Our starting design is a nanobody that sits against the S4 RNA-binding domain of tyrosine--tRNA ligase from Rhizobium meliloti, with its CDR3 running along one of the target's strands. All the structures and binding outcomes here come from computation, not from measurement.

The target sequence is: LGLLTLLVRAGLAASNGEARRHVQGGAVRINDDQVSDERRVIGSGDVTGDGVIKLSLGKKKHLLVRPV

The starting nanobody is: DVQLVESGGGLVQPGGSLRLSCAASGFTSSINIMGWFRQAPGKEREFIGAIFWNDGKTYYAVSEKGRFTISRDNSKNTLYLQMNSLRPEDTAVYYCAASIRRFVIIQVPSEYNYWGQGTLVTVSS

In silico complex, binder last:
Amino acid sequence: LGLLTLLVRAGLAASNGEARRHVQGGAVRINDDQVSDERRVIGSGDVTGDGVIKLSLGKKKHLLVRPV
Amino acid sequence: DVQLVESGGGLVQPGGSLRLSCAASGFTSSINIMGWFRQAPGKEREFIGAIFWNDGKTYYAVSEKGRFTISRDNSKNTLYLQMNSLRPEDTAVYYCAASIRRFVIIQVPSEYNYWGQGTLVTVSS
């Protein structure tokens, strides 16, 4: 699952273009690490010990993602 | 299809406790996650918590501070929400939801494929 698609599906961006701008602007974090590569693919390899992937936009918007 | 039916809502005094149930029926073997949401009048639907069906791992909204507990029946067809130390701001319609997605954004209502009709919880003195 691509990072831009994930951001749109999460409701954190209205379009892939808006999602790209968020990534390029440095506002997107995966597991609290900033991601600057808009082509990033998110999958089971990103799962932490809590069984989830933390997706963040800015300081206040945090969502949990779990692959099954 | 999956059908979800909530029960257990009602009137309770502040400080009280209430246990909600969600009975799942139909093609329940496809369910990957079940969760509880609530909606107070004039507010958006709010995530409470979720349980993953394969390992029983639970996740809670940060705001709950340990007052609510999600559990399930060993038969795997019933989800529970135990609510303790209830406050007037907990007044809402409580919804059970289920997702069959293999990649789920846990807090996002549109990620859940099936919803119950809701059960009303009123907390007032």

We number each chain sequentially, without an antibody scheme. The binder's CDR3 pairs backbone to backbone with target Leu64, Arg66 and Val68, and its side chains reach a helix bearing target Leu6, Arg9 and Ala10. CDR2 lies near target Asp50 and Arg66. Each variant makes a substitution in the best design so far, which we call the template.

We begin with N54M in CDR2, where the binder's Asn54 only grazes target Arg66. The substitution is predicted to be tolerated, with no real gain, so the template stays. Methionine finds no lasting contact, and there was probably little to lose.

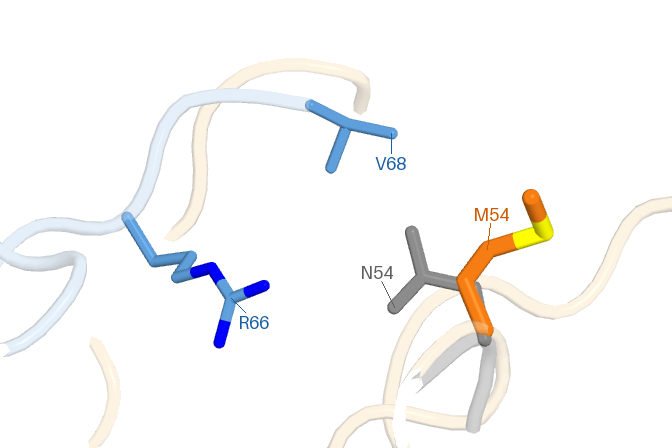
N54M is shown with the old side chain in gray, the new one in orange, and target Arg66 and Val68 in blue. Only one of the repeated predictions is pictured each time, with dashes for its possible hydrogen bonds; the discussion ignores those that don't recur across predictions.

In CDR3, V104I replaces a valine whose backbone hydrogen-bonds to that of target Arg66. This variant is predicted to bind better and becomes the template. Isoleucine makes the same bond, so the contacts do not explain the gain. Perhaps it helps to add a little hydrophobic bulk while keeping the beta branching that suits a strand.

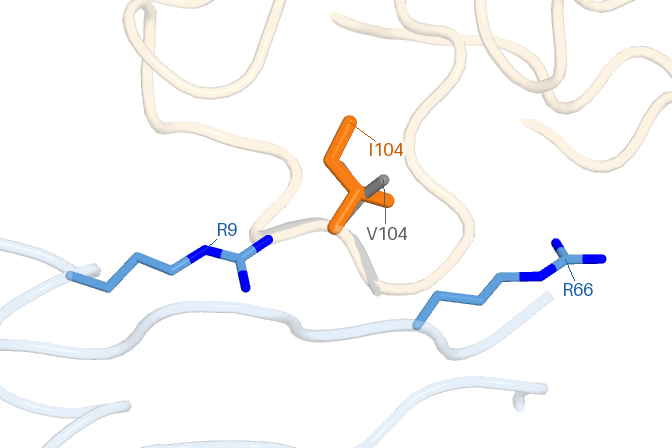
V104I is shown with target Arg9 and Arg66.

Next door, F103Y alters a ring that rests against target Leu1, Ile42, Val65 and Pro67. Predicted affinity is lower, and we keep phenylalanine. Tyrosine retains target Leu1 and Pro67 and the backbone hydrogen bond to target Arg9, but not the other contacts. A likely problem is its hydroxyl, which is costly to bury among nonpolar side chains.

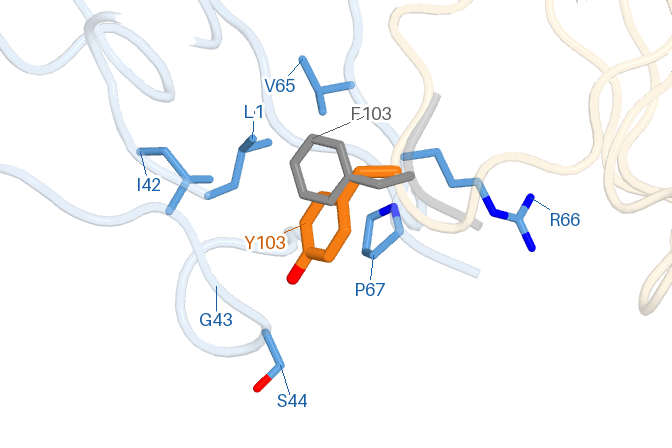
F103Y appears among target residues including Leu1, Ile42, Val65 and Pro67.

I105L changes an isoleucine nestled between helix and strand, touching target Leu6, Arg9, Ala10, Leu63 and Val65. The variant is expected to be a weaker binder and is set aside. Leucine reaches all the same residues, so the cause may be subtler: moving the branch point changes both the fit and the preference for an extended backbone.

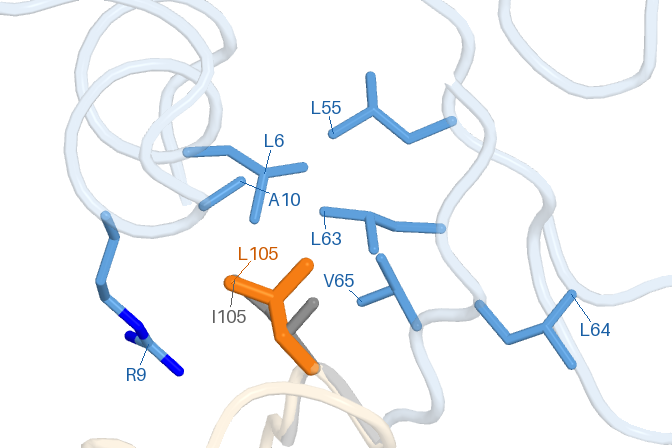
I105L is drawn with target neighbors including Leu6, Arg9, Ala10, Leu63 and Val65.

Back in CDR2, K57H replaces a lysine lying against target Asp50. The modelled interface deteriorates, so lysine stays. Histidine leaves that aspartate and merely brushes target Arg66. A long, positive side chain plausibly suits this acidic spot better than a shorter, mostly neutral one.

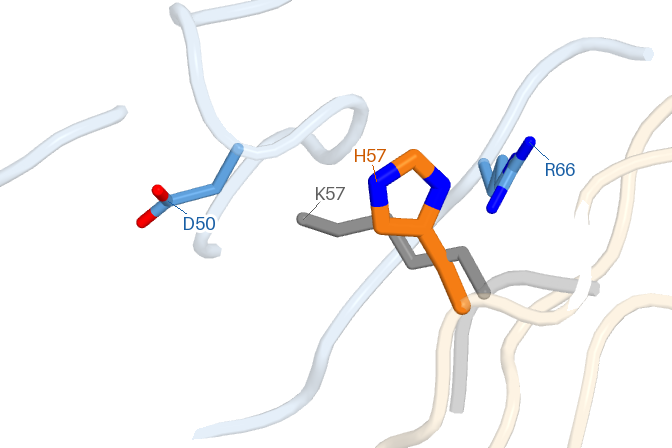
K57H is shown beside target Asp50 and Arg66.

Now consider Q107W. The binder's Gln107 leans on target Leu63 and Leu64 and hydrogen-bonds to the latter's backbone. The substitution is predicted to be severely damaging and is dropped. The complex can no longer be placed reliably, so we have no new contacts to inspect. Presumably the large, rigid indole cannot reproduce glutamine's fit and hydrogen bond.

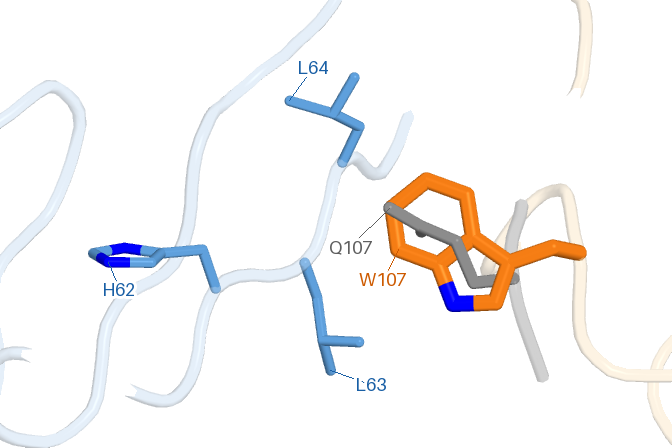
Q107W is shown with target His62, Leu63 and Leu64.

F52Q exchanges a CDR2 ring that, in this template, contacts target Arg66 and Val68. Predicted affinity is far lower, and the binder keeps Phe52. Here too, no dependable binding arrangement emerges. A flat aromatic face can cover arginine and valine side chains, something a flexible polar amide probably does poorly.

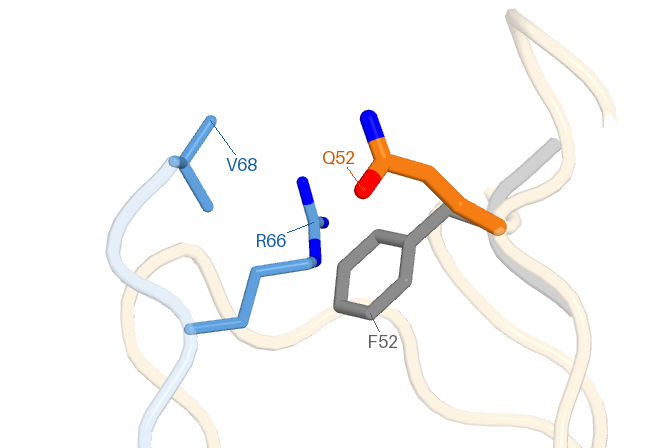
F52Q is drawn next to target Arg66 and Val68.

In CDR1, I33A trims an isoleucine that has no persistent contact with the target. The modelled interface improves, and Ala33 joins Ile104 in the template. Alanine has no stable target contact either, but binder Asn54 now hydrogen-bonds to target Arg66, and binder Ile106 settles against the same arginine. The effect seems indirect, perhaps because a smaller side chain lets the neighboring loops sit differently.

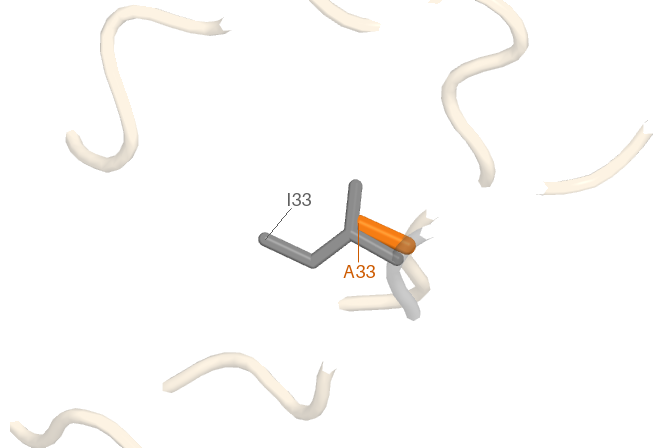
I33A is shown alone, with no target residue near enough to draw.

V108F enlarges a CDR3 valine that touches target Ala10. This variant is predicted to bind much worse and goes no further. Phenylalanine reaches both Ala10 and Leu63 of the target, and binder Phe52, Tyr59 and Phe103 gain packing. However, binder Lys57 leaves target Asp50, and binder Tyr59 loses its hydrogen bonds to target Asp50 and Arg66. The bulk may shift the whole nanobody, adding packing at the expense of CDR2's polar contacts.

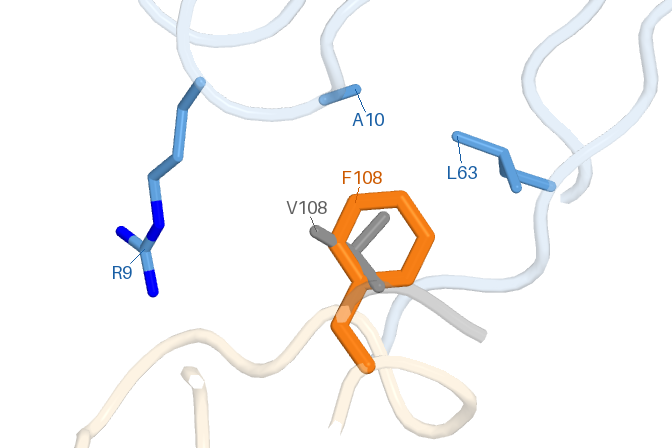
V108F appears with target Arg9, Ala10 and Leu63.

N54Q lengthens the binder's Asn54, which by now hydrogen-bonds to target Arg66. Predicted affinity is about the same, and the template is unchanged. Glutamine holds no regular contact with the target, which suggests that this hydrogen bond contributes little.

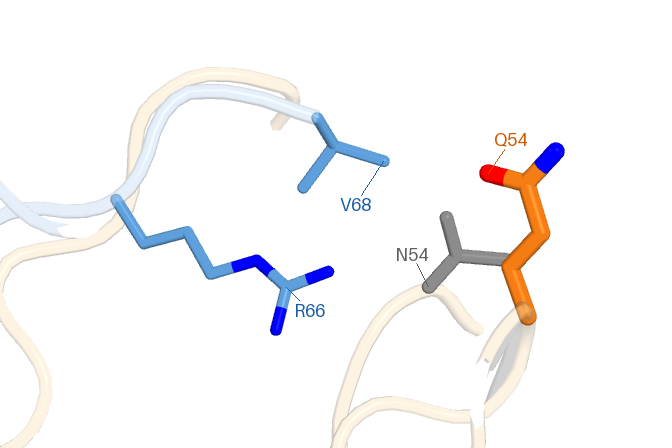
N54Q is shown near target Arg66 and Val68.

E111Q neutralizes a CDR3 glutamate that lies along target Arg9 and forms a salt bridge with it. The change is predicted to be damaging, so glutamate remains. Glutamine makes only glancing contact with the arginine. Since the two side chains are similar in size, the missing charge is the likely cause.

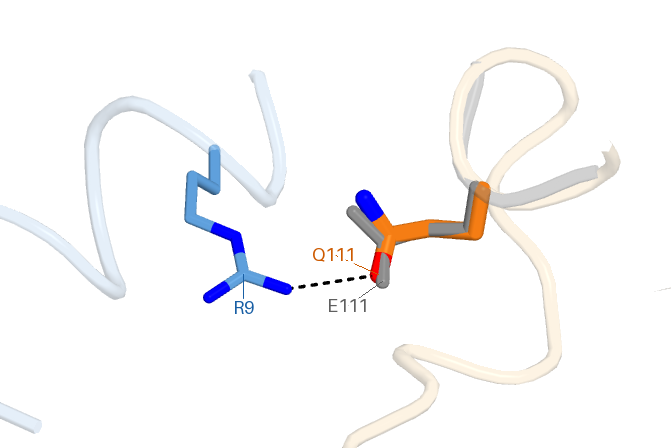
E111Q is drawn with target Arg9.

I104V returns the binder's Ile104, backbone-paired with target Arg66, to valine, now with Ala33 present. The variant is predicted to bind worse, and we retain isoleucine. The backbone bond persists, so the contacts again offer no explanation, but the preference for isoleucine holds in both backgrounds.

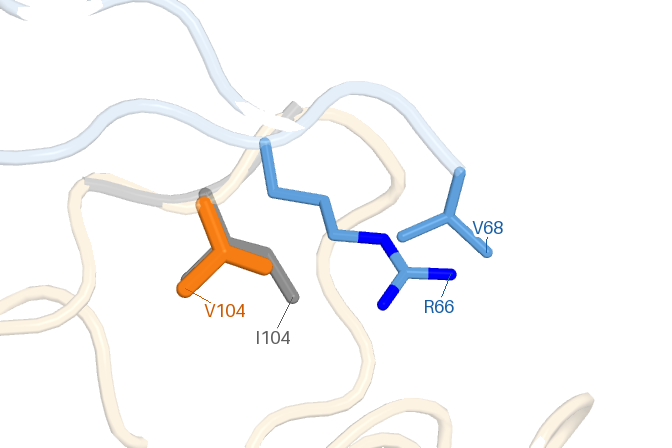
I104V is shown alongside target Arg66 and Val68.

With F103I, we replace the ring that currently touches target Leu1, Val65 and Pro67. This variant is expected to be a stronger binder and becomes the template. Isoleucine keeps target Leu1 and Pro67 and the backbone bond to target Arg9, while giving up Val65. Tyrosine had those same partners, so contacts alone cannot separate them. A compact, wholly nonpolar, beta-branched residue may simply fit this stretch better.

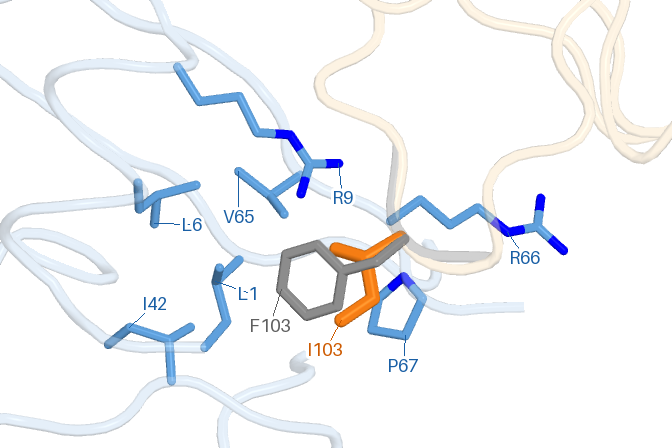
F103I is drawn among target residues including Leu1, Arg9, Val65 and Pro67.

On this template we try I105L again, with the binder's Ile105 still touching target Leu6, Arg9, Ala10, Leu63 and Val65. Predicted affinity is lower once more, and isoleucine stays. Leucine's partners are unchanged, which strengthens the inference that shape matters here as well as hydrophobicity.

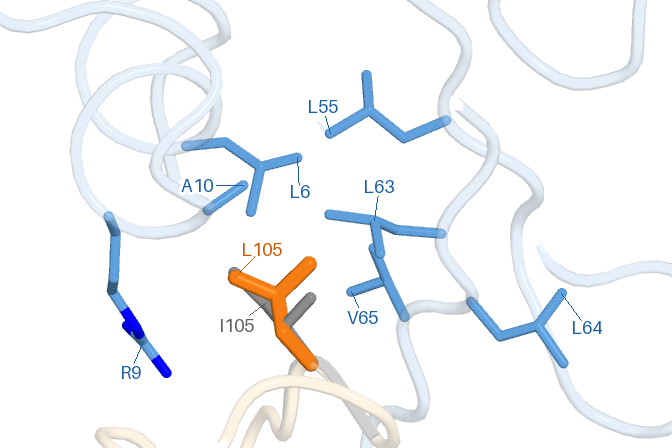
I105L is shown with surrounding target residues, including Leu6, Ala10, Leu63 and Val65.

K57S shortens the binder lysine that rests on target Asp50. The modelled interface deteriorates sharply, and the variant is discarded. Serine hydrogen-bonds to target Arg66 instead, and binder Tyr59 and Ile104 pick up packing with target Leu64 and Val68, respectively. Meanwhile, binder Asn54 loses its bond to target Arg66, and Tyr59 lets go of target Asp50 and Val52. As with histidine, losing lysine's reach and charge probably matters, and here CDR2 appears to shift as well.

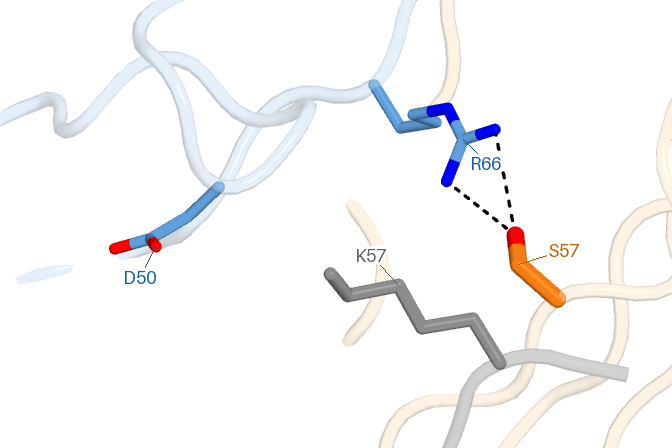
K57S appears beside target Asp50 and Arg66.

I104F puts a ring in place of the binder isoleucine whose backbone pairs with target Arg66. The variant is expected to be a far weaker binder and is not kept. The backbone bond survives, but binder Tyr59 no longer lies against target Arg66, and binder Ile105 loses target Val65. A bulky residue without beta branching may disturb how its neighbors sit.

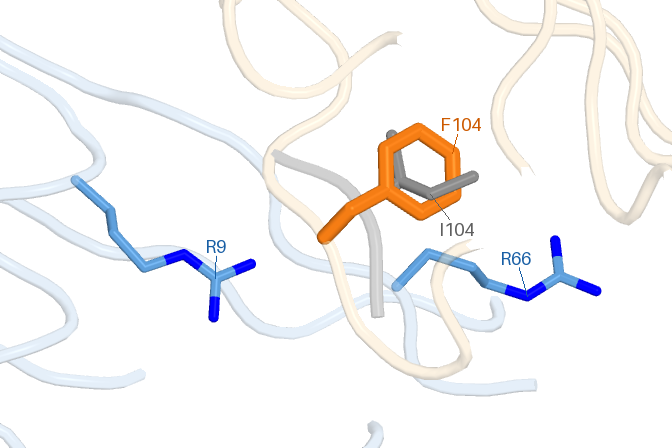
I104F is drawn with target Arg9 and Arg66.

The best design overall therefore carries I33A, F103I and V104I. It is predicted to bind far better than the start, and its interface is modelled with confidence.

Its sequence is: DVQLVESGGGLVQPGGSLRLSCAASGFTSSINAMGWFRQAPGKEREFIGAIFWNDGKTYYAVSEKGRFTISRDNSKNTLYLQMNSLRPEDTAVYYCAASIRRIIIIQVPSEYNYWGQGTLVTVSS

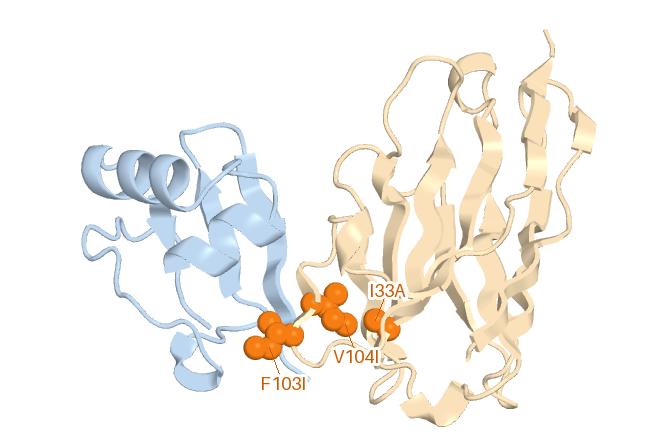
The whole final complex has the target in pale blue and the binder in pale orange, with orange spheres for the side chains changed by I33A, F103I and V104I.

So what does this target want from a binder? The predictions favor a CDR3 that extends the target's sheet, with the backbones of binder Arg102, Ile104 and Ile106 pairing with target Val68, Arg66 and Leu64. Among the residues tried, they prefer isoleucine at binder positions 103, 104 and 105, a hydrogen-bonding glutamine at 107, a small valine at 108, and a negative charge at 111 facing target Arg9.

In CDR2, they favor aromatic Phe52 over target Arg66 and Val68, and long, positive Lys57 beside target Asp50. Binder Asp55 and Tyr59 add polar contacts, though neither is varied here. Binder position 54 is permissive, and a small residue at 33 seems to help indirectly.

The predictions argue against large aromatics at binder positions 104, 107 and 108, tyrosine at 103 and leucine at 105. They also disfavor giving up the ring at 52 or the charged side chains at 57 and 111, and they suggest that extra packing is a poor trade when CDR2 loses its hold on target Asp50.